A nanobody against a DUF7668 domain-containing protein

The surface this nanobody covered was a helical face and its neighbouring loops on a DUF7668 domain-containing protein from Alphaproteobacteria, offering both charged and nonpolar side chains. Every structure and binding outcome here is a computed prediction, and none came from an experiment.

The target sequence: MLTTDVETTIRRIIVAVSMGDYRSAFAEVGQSRCSAEDLSRAISDYGRAFSAPPFDDWDVVAVGNEVGREWSVRAPLWSQSEGGRSDLELRLTVVEVDGATSIELDDILVA

The starting nanobody: EVQLVESGGGLVQAGGSLRLSCVASGITISNHLLAWYRQPPGNERDWVATIFGDMIYYADSVKGRFTVSRDNAKNTLYLQMNSLEPEDTATYYCWDDDLRIWGQGTLVTVSS

Numbering runs sequentially along each chain, without an antibody scheme. At the start, the nanobody's Asn31, Leu33, Phe52 and Asp98 surrounded the target's Arg12, while its Asp97 and Arg100 met the target's Arg11. Its Tyr57 and Trp47 covered the target's Met19, and its Tyr37, Trp95 and Trp102 gathered around the target's Phe55. Every mutation was made in the nanobody, on the best design so far.

1. Grafting threonine in place of Leu99 onto the starting design left its predicted grip about the same. Neither side chain made a lasting contact from this CDR3 position, which probably explained the indifference. Leucine stayed.

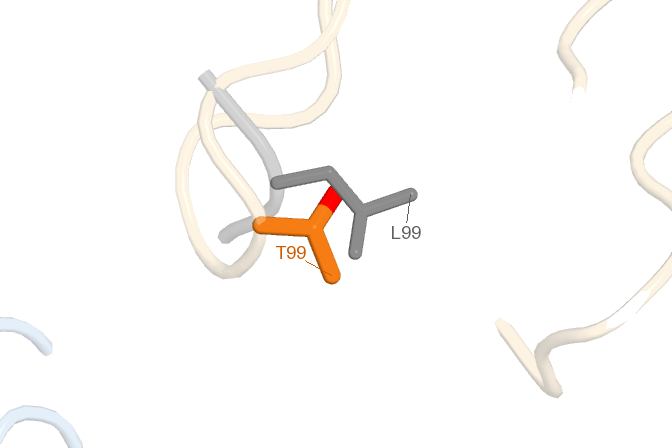
Threonine in place of Leu99, with the old side chain gray and the new one orange; target residues, blue in these close-ups, are too distant to appear. Dashes in these pictures mark polar contacts in a single prediction; the text follows the consensus of the predictions, so the two can differ.

2. What glycine in place of Leu33 and arginine in place of Phe52 did to predicted binding was weaken it greatly. The original residues, in CDR1 and CDR2, had both rested against the target's Arg12, and the variant found no reliable placement. Removing one side chain and bringing positive charge toward an arginine could each have hurt.

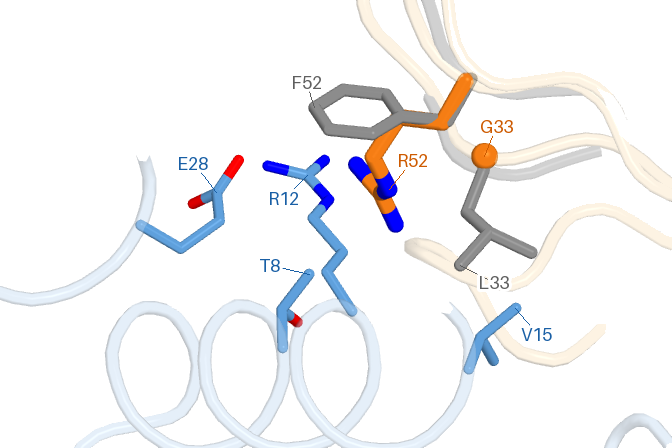
Glycine in place of Leu33 and arginine in place of Phe52, laid onto the earlier pose, with target Thr8, Arg12, Val15 and Glu28.

3. When it came to tyrosine in place of Phe52 and tryptophan in place of Tyr57, predicted binding got worse. Tyr57, in CDR2, had lain against the target's Val15, Met19 and Asp21, hydrogen-bonding to the aspartate. The new pose was uncertain, but tryptophan's bulk or an added hydroxyl near the target's Arg12 may have fitted poorly.

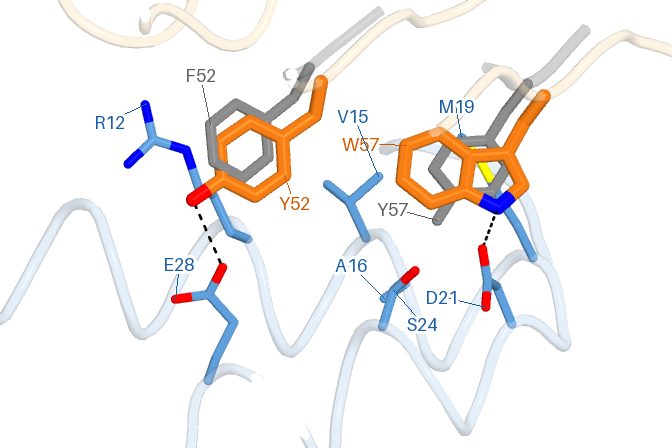
Tyrosine in place of Phe52 and tryptophan in place of Tyr57, with target Arg12, Val15, Met19 and Asp21.

4. Incorporating aspartate in place of Tyr57 and phenylalanine in place of Asp98 reduced predicted affinity. Asp98, in CDR3, had formed a salt bridge with the target's Arg12, which phenylalanine could not do. The other mutation traded a ring for an acid near the target's Asp21. With no dependable pose, either remained a suspect.

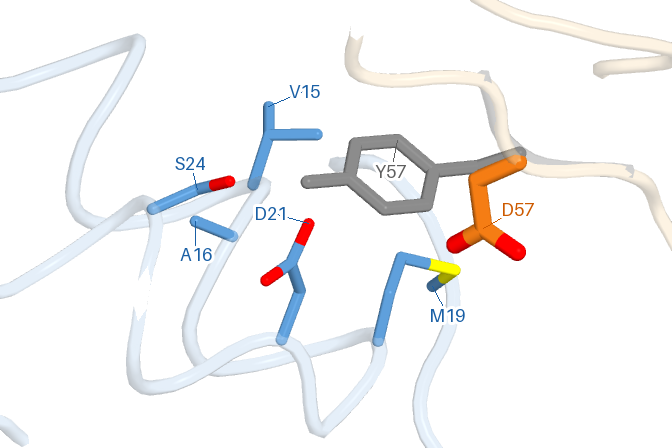
Aspartate in place of Tyr57, laid onto the earlier pose, with target Val15, Met19 and Asp21.

5. Grafting on lysine in place of Phe52 and glutamate in place of Asp97 sharply loosened the predicted grip. Glutamate kept the charge that had paired this CDR3 position with the target's Arg11, but lengthened its reach. Lysine brought positive charge toward the target's Arg12. The variant docked uncertainly, and the two effects could not be separated.

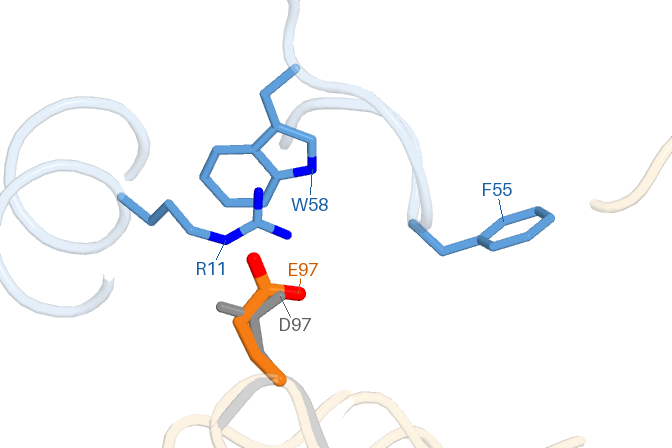
Glutamate in place of Asp97, laid onto the earlier pose, with target Arg11, Phe55 and Trp58.

6. What asparagine in place of His32 and aspartate in place of Gly53 did to predicted binding was strengthen it greatly. Position 32, in CDR1, only grazed the target's Arg12 before and after. Position 53, in CDR2, went from no stable contact to sitting near the target's like-charged Glu28, hardly an explanation. Elsewhere, the nanobody's Leu33 and Asp97 gained packing against the target's Thr8, and its Tyr57 against the target's Ala16, suggesting that the loops had settled differently. Both mutations were carried forward.

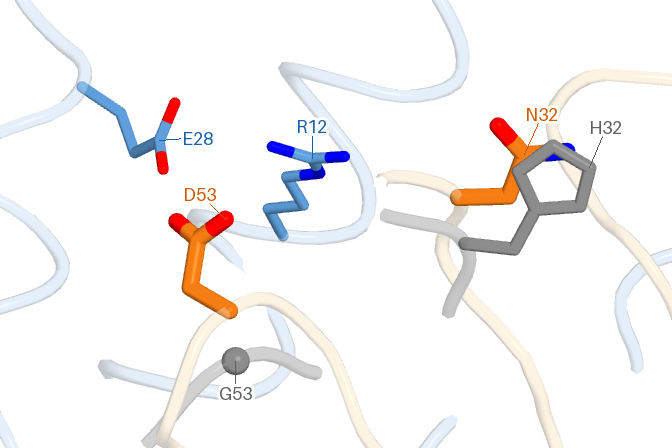
Asparagine in place of His32 and aspartate in place of Gly53, with target Arg12 and Glu28.

7. Now, with serine in place of Arg100, predicted binding got much worse. This CDR3 arginine had touched the target's Thr4 and formed a salt bridge with its Glu7, despite lying near its positive Arg11. Serine held no contact, and losing that reach may have contributed. Arginine stayed.

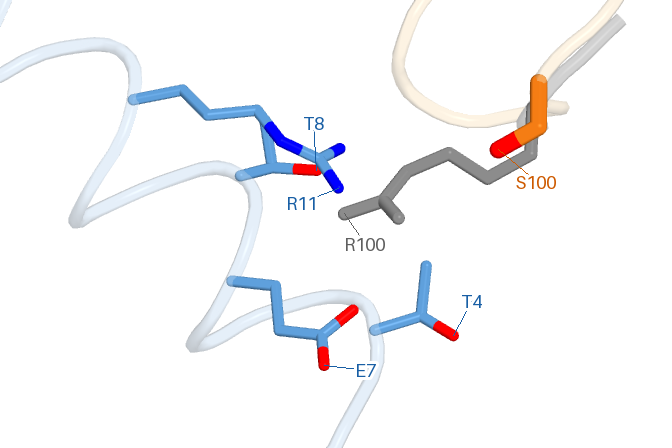
Serine in place of Arg100, with target Thr4, Glu7, Thr8 and Arg11.

8. Incorporating aspartate in place of Asn31 and tyrosine in place of Phe52 cut predicted affinity heavily. Asn31, in CDR1, had shared a backbone hydrogen bond with the target's Arg12, against which Phe52 packed. An acid there might have seemed complementary, yet the pair yielded no trustworthy pose. Tyrosine at 52 had now appeared in two weaker variants, though never alone.

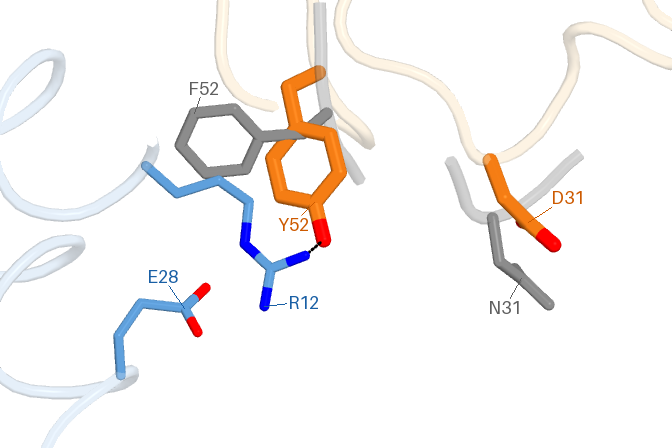
Aspartate in place of Asn31 and tyrosine in place of Phe52, with target Arg12 and Glu28.

9. Grafting glutamine in place of Phe52 onto the best design so far greatly loosened its predicted grip. The ring that had leaned on the target's Arg12 was gone, and the pose became uncertain. This single mutation suggested that position 52 preferred a nonpolar side chain, perhaps to meet the arginine's hydrocarbon stem.

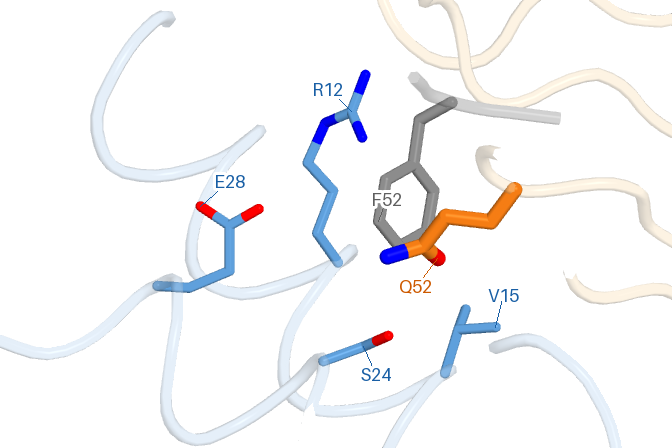
Glutamine in place of Phe52, with target Arg12, Val15, Ser24 and Glu28.

10. What aspartate in place of Ser30 and asparagine in place of Asp97 did to predicted binding was weaken it severely. Position 30, in CDR1, had no lasting contact either way. Asp97 had packed and hydrogen-bonded with the target's Thr8 and paired with its Arg11; neutral asparagine instead bonded to the backbone of the target's Phe55. The nanobody's Leu33 and Tyr57 also lost their contacts with target Thr8 and Ala16, as though a charged anchor had slipped.

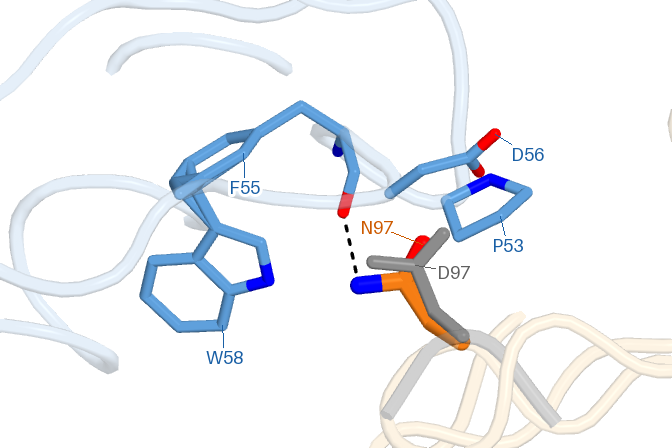
Asparagine in place of Asp97, with the old binder laid onto the new pose, and target Pro53, Phe55, Asp56 and Trp58.

11. When it came to methionine in place of Leu33 and proline in place of Phe52, predicted binding got better. Methionine kept leucine's packing against the target's Arg11 and Arg12, though not its Thr8. Proline still touched the target's Arg12 and added a backbone hydrogen bond to it, while the nanobody's Tyr37 lost its bond to the backbone of target Pro53. Both newcomers were nonpolar, and proline may have stiffened CDR2 helpfully. Neither could be credited alone, and both were kept.

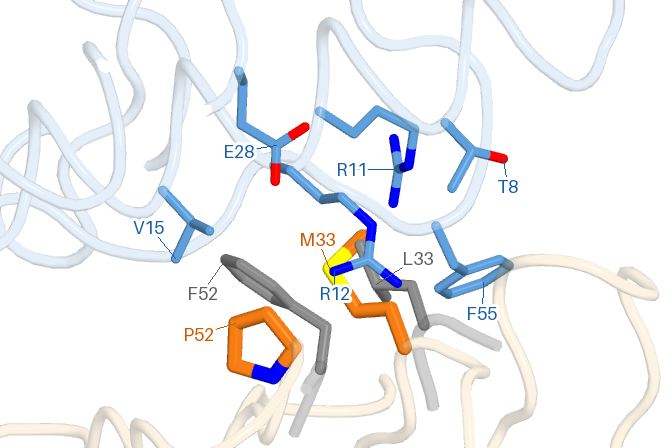
Methionine in place of Leu33 and proline in place of Phe52, with target Thr8, Arg11, Arg12 and Val15.

12. Incorporating asparagine in place of Asp97 and valine in place of Arg100 reduced predicted affinity drastically. The originals had formed salt bridges with the target's Arg11 and Glu7, respectively. Neutral replacements could make neither, which plausibly explained why no convincing pose emerged.

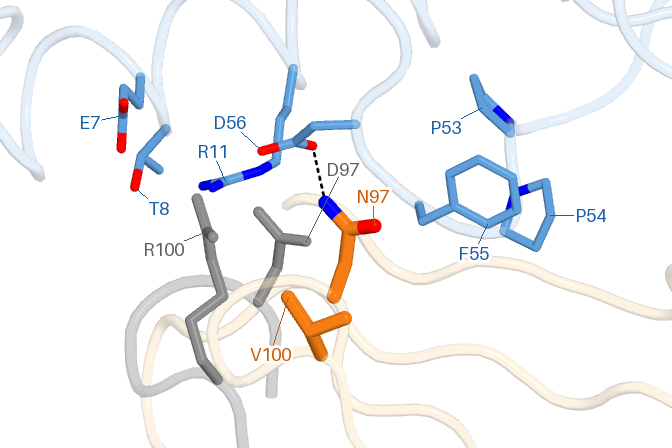
Asparagine in place of Asp97 and valine in place of Arg100, with target Glu7, Thr8, Arg11 and Phe55.

13. Grafting on threonine in place of Ile56 improved the predicted grip. Neither residue kept a contact with the target from this CDR2 position, so the contacts offered no explanation. A more polar side chain may simply have suited the loop. Threonine was carried forward.

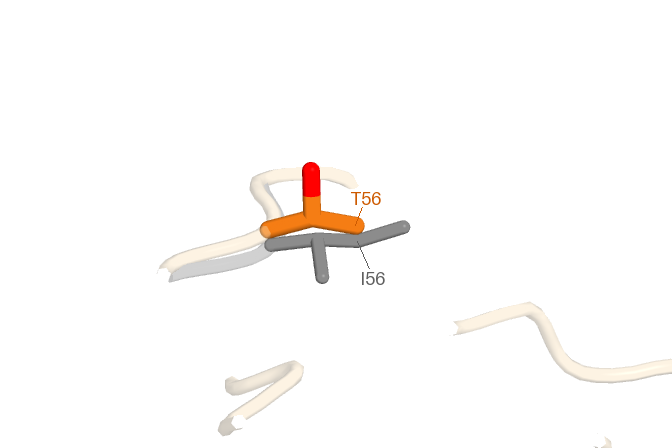
Threonine in place of Ile56, with no target residue close enough to be drawn.

14. What glycine in place of Asp97 did to predicted binding was weaken it greatly. Glycine removed the side chain that had packed and paired with the target's Arg11, and the docking became unreliable. This mutation stood alone, so the aspartate itself mattered, probably through its salt bridge, although added loop flexibility could have contributed.

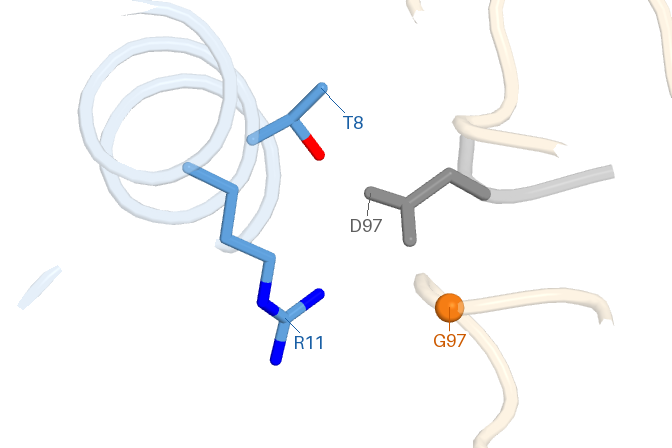
Glycine in place of Asp97, with target Thr8 and Arg11.

15. Now, with lysine in place of Tyr57 and leucine in place of Trp95, predicted binding got far worse. Tyr57 had covered the target's Val15, Ala16, Met19 and Asp21, while Trp95, in CDR3, had rested on the target's Phe55. No firm pose remained. Lysine might have paired with the aspartate, but neither replacement offered a broad aromatic face.

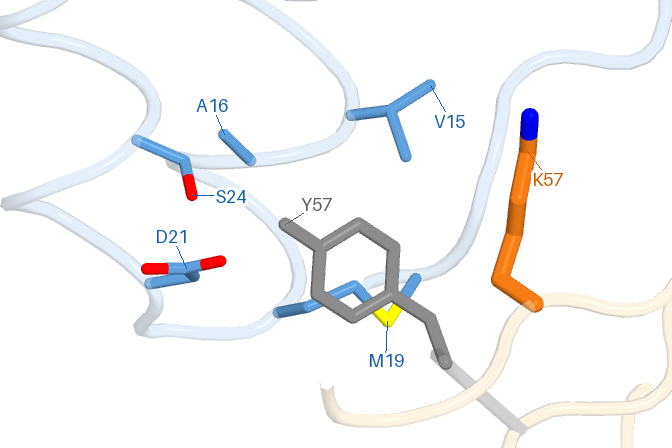
Lysine in place of Tyr57, with target Val15, Ala16, Met19 and Asp21.

16. Incorporating phenylalanine in place of Tyr57 and glutamine in place of Asp97 lowered predicted affinity steeply. Phenylalanine kept the ring but lacked the hydroxyl for bonding to the target's Asp21, and glutamine lacked the charge for the target's Arg11. The pose was uncertain, and since losing Asp97 alone had been costly, the hydroxyl's worth stayed unresolved.

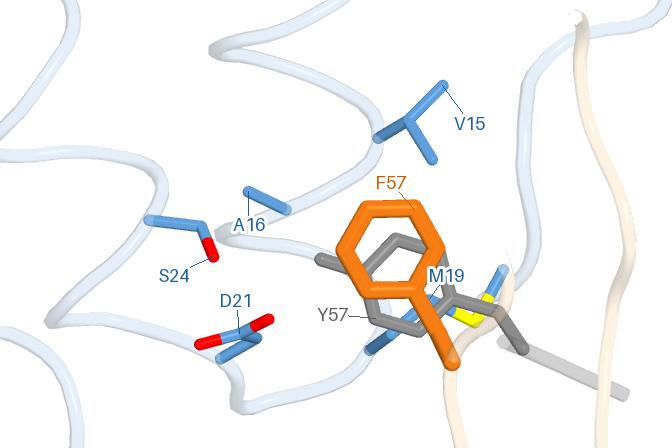
Phenylalanine in place of Tyr57, with target Val15, Ala16, Met19 and Asp21.

17. Grafting serine in place of Arg100 onto the best design so far greatly loosened its predicted grip, as in variant 7. Serine again made no stable contact. Here, however, the arginine had shown only an unfavorable closeness to the target's Arg11, so a lost salt bridge could not be the whole story. The contacts left this result unexplained.

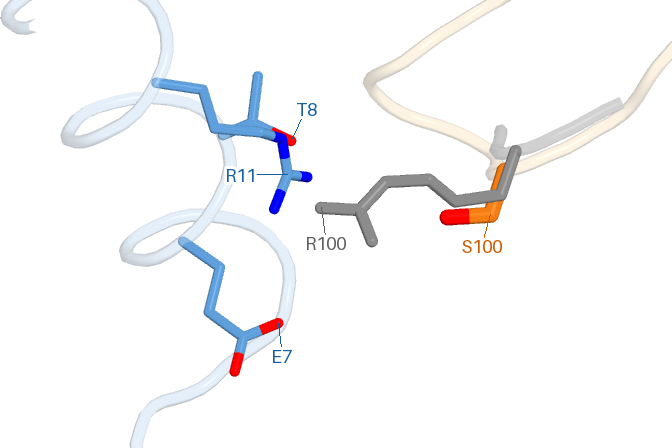
Serine in place of Arg100, with target Glu7, Thr8 and Arg11.

The best design overall was variant 13, carrying Asn32, Met33, Pro52, Asp53 and Thr56. It had a confidently modelled interface and was predicted to bind far better than the start.

Its sequence: EVQLVESGGGLVQAGGSLRLSCVASGITISNNMLAWYRQPPGNERDWVATIPDDMTYYADSVKGRFTVSRDNAKNTLYLQMNSLEPEDTATYYCWDDDLRIWGQGTLVTVSS

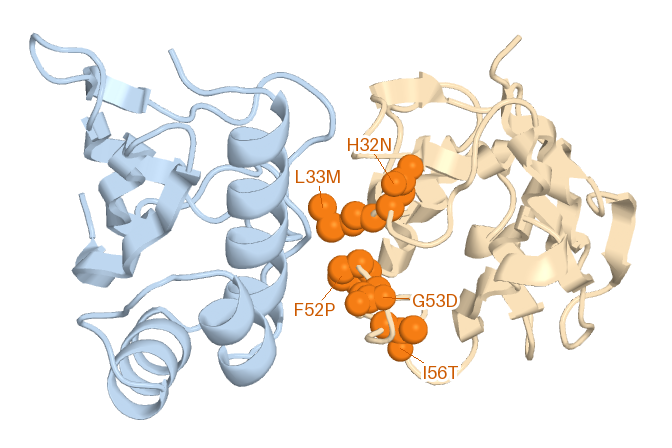
The final complex, with the target pale blue, the nanobody pale orange and the side chains that differ from the start as orange spheres.

So what did this target want? At its Arg11 and Arg12, the predictions favored acids with nonpolar packing alongside: the nanobody's Asp97, supported by a single mutation; Asp98, changed only in a pair; and Met33 with Pro52. The nanobody's Asn31 and Pro52 also made backbone hydrogen bonds to target Arg12. Arginine was favored at nanobody position 100, for reasons only partly visible.

On the target's nonpolar patches, the predictions favored aromatic cover. The nanobody's Tyr57 spanned target Val15, Ala16 and Met19 while bonding to Asp21, and its Trp47 covered target Met19, Ser51 and Ala52. Its Tyr37, Arg45, Trp95 and Trp102 enclosed target Phe55, and its Asp60 met target Gln80, although the framework positions were never varied.

The predictions argued against polar or positive side chains at nanobody position 52, against replacing Asp97 or shortening Arg100 and, on evidence from paired mutations only, against replacing Tyr57. They also favored exploring loop positions with little direct contact, which was where Asn32, Asp53 and Thr56 had come in.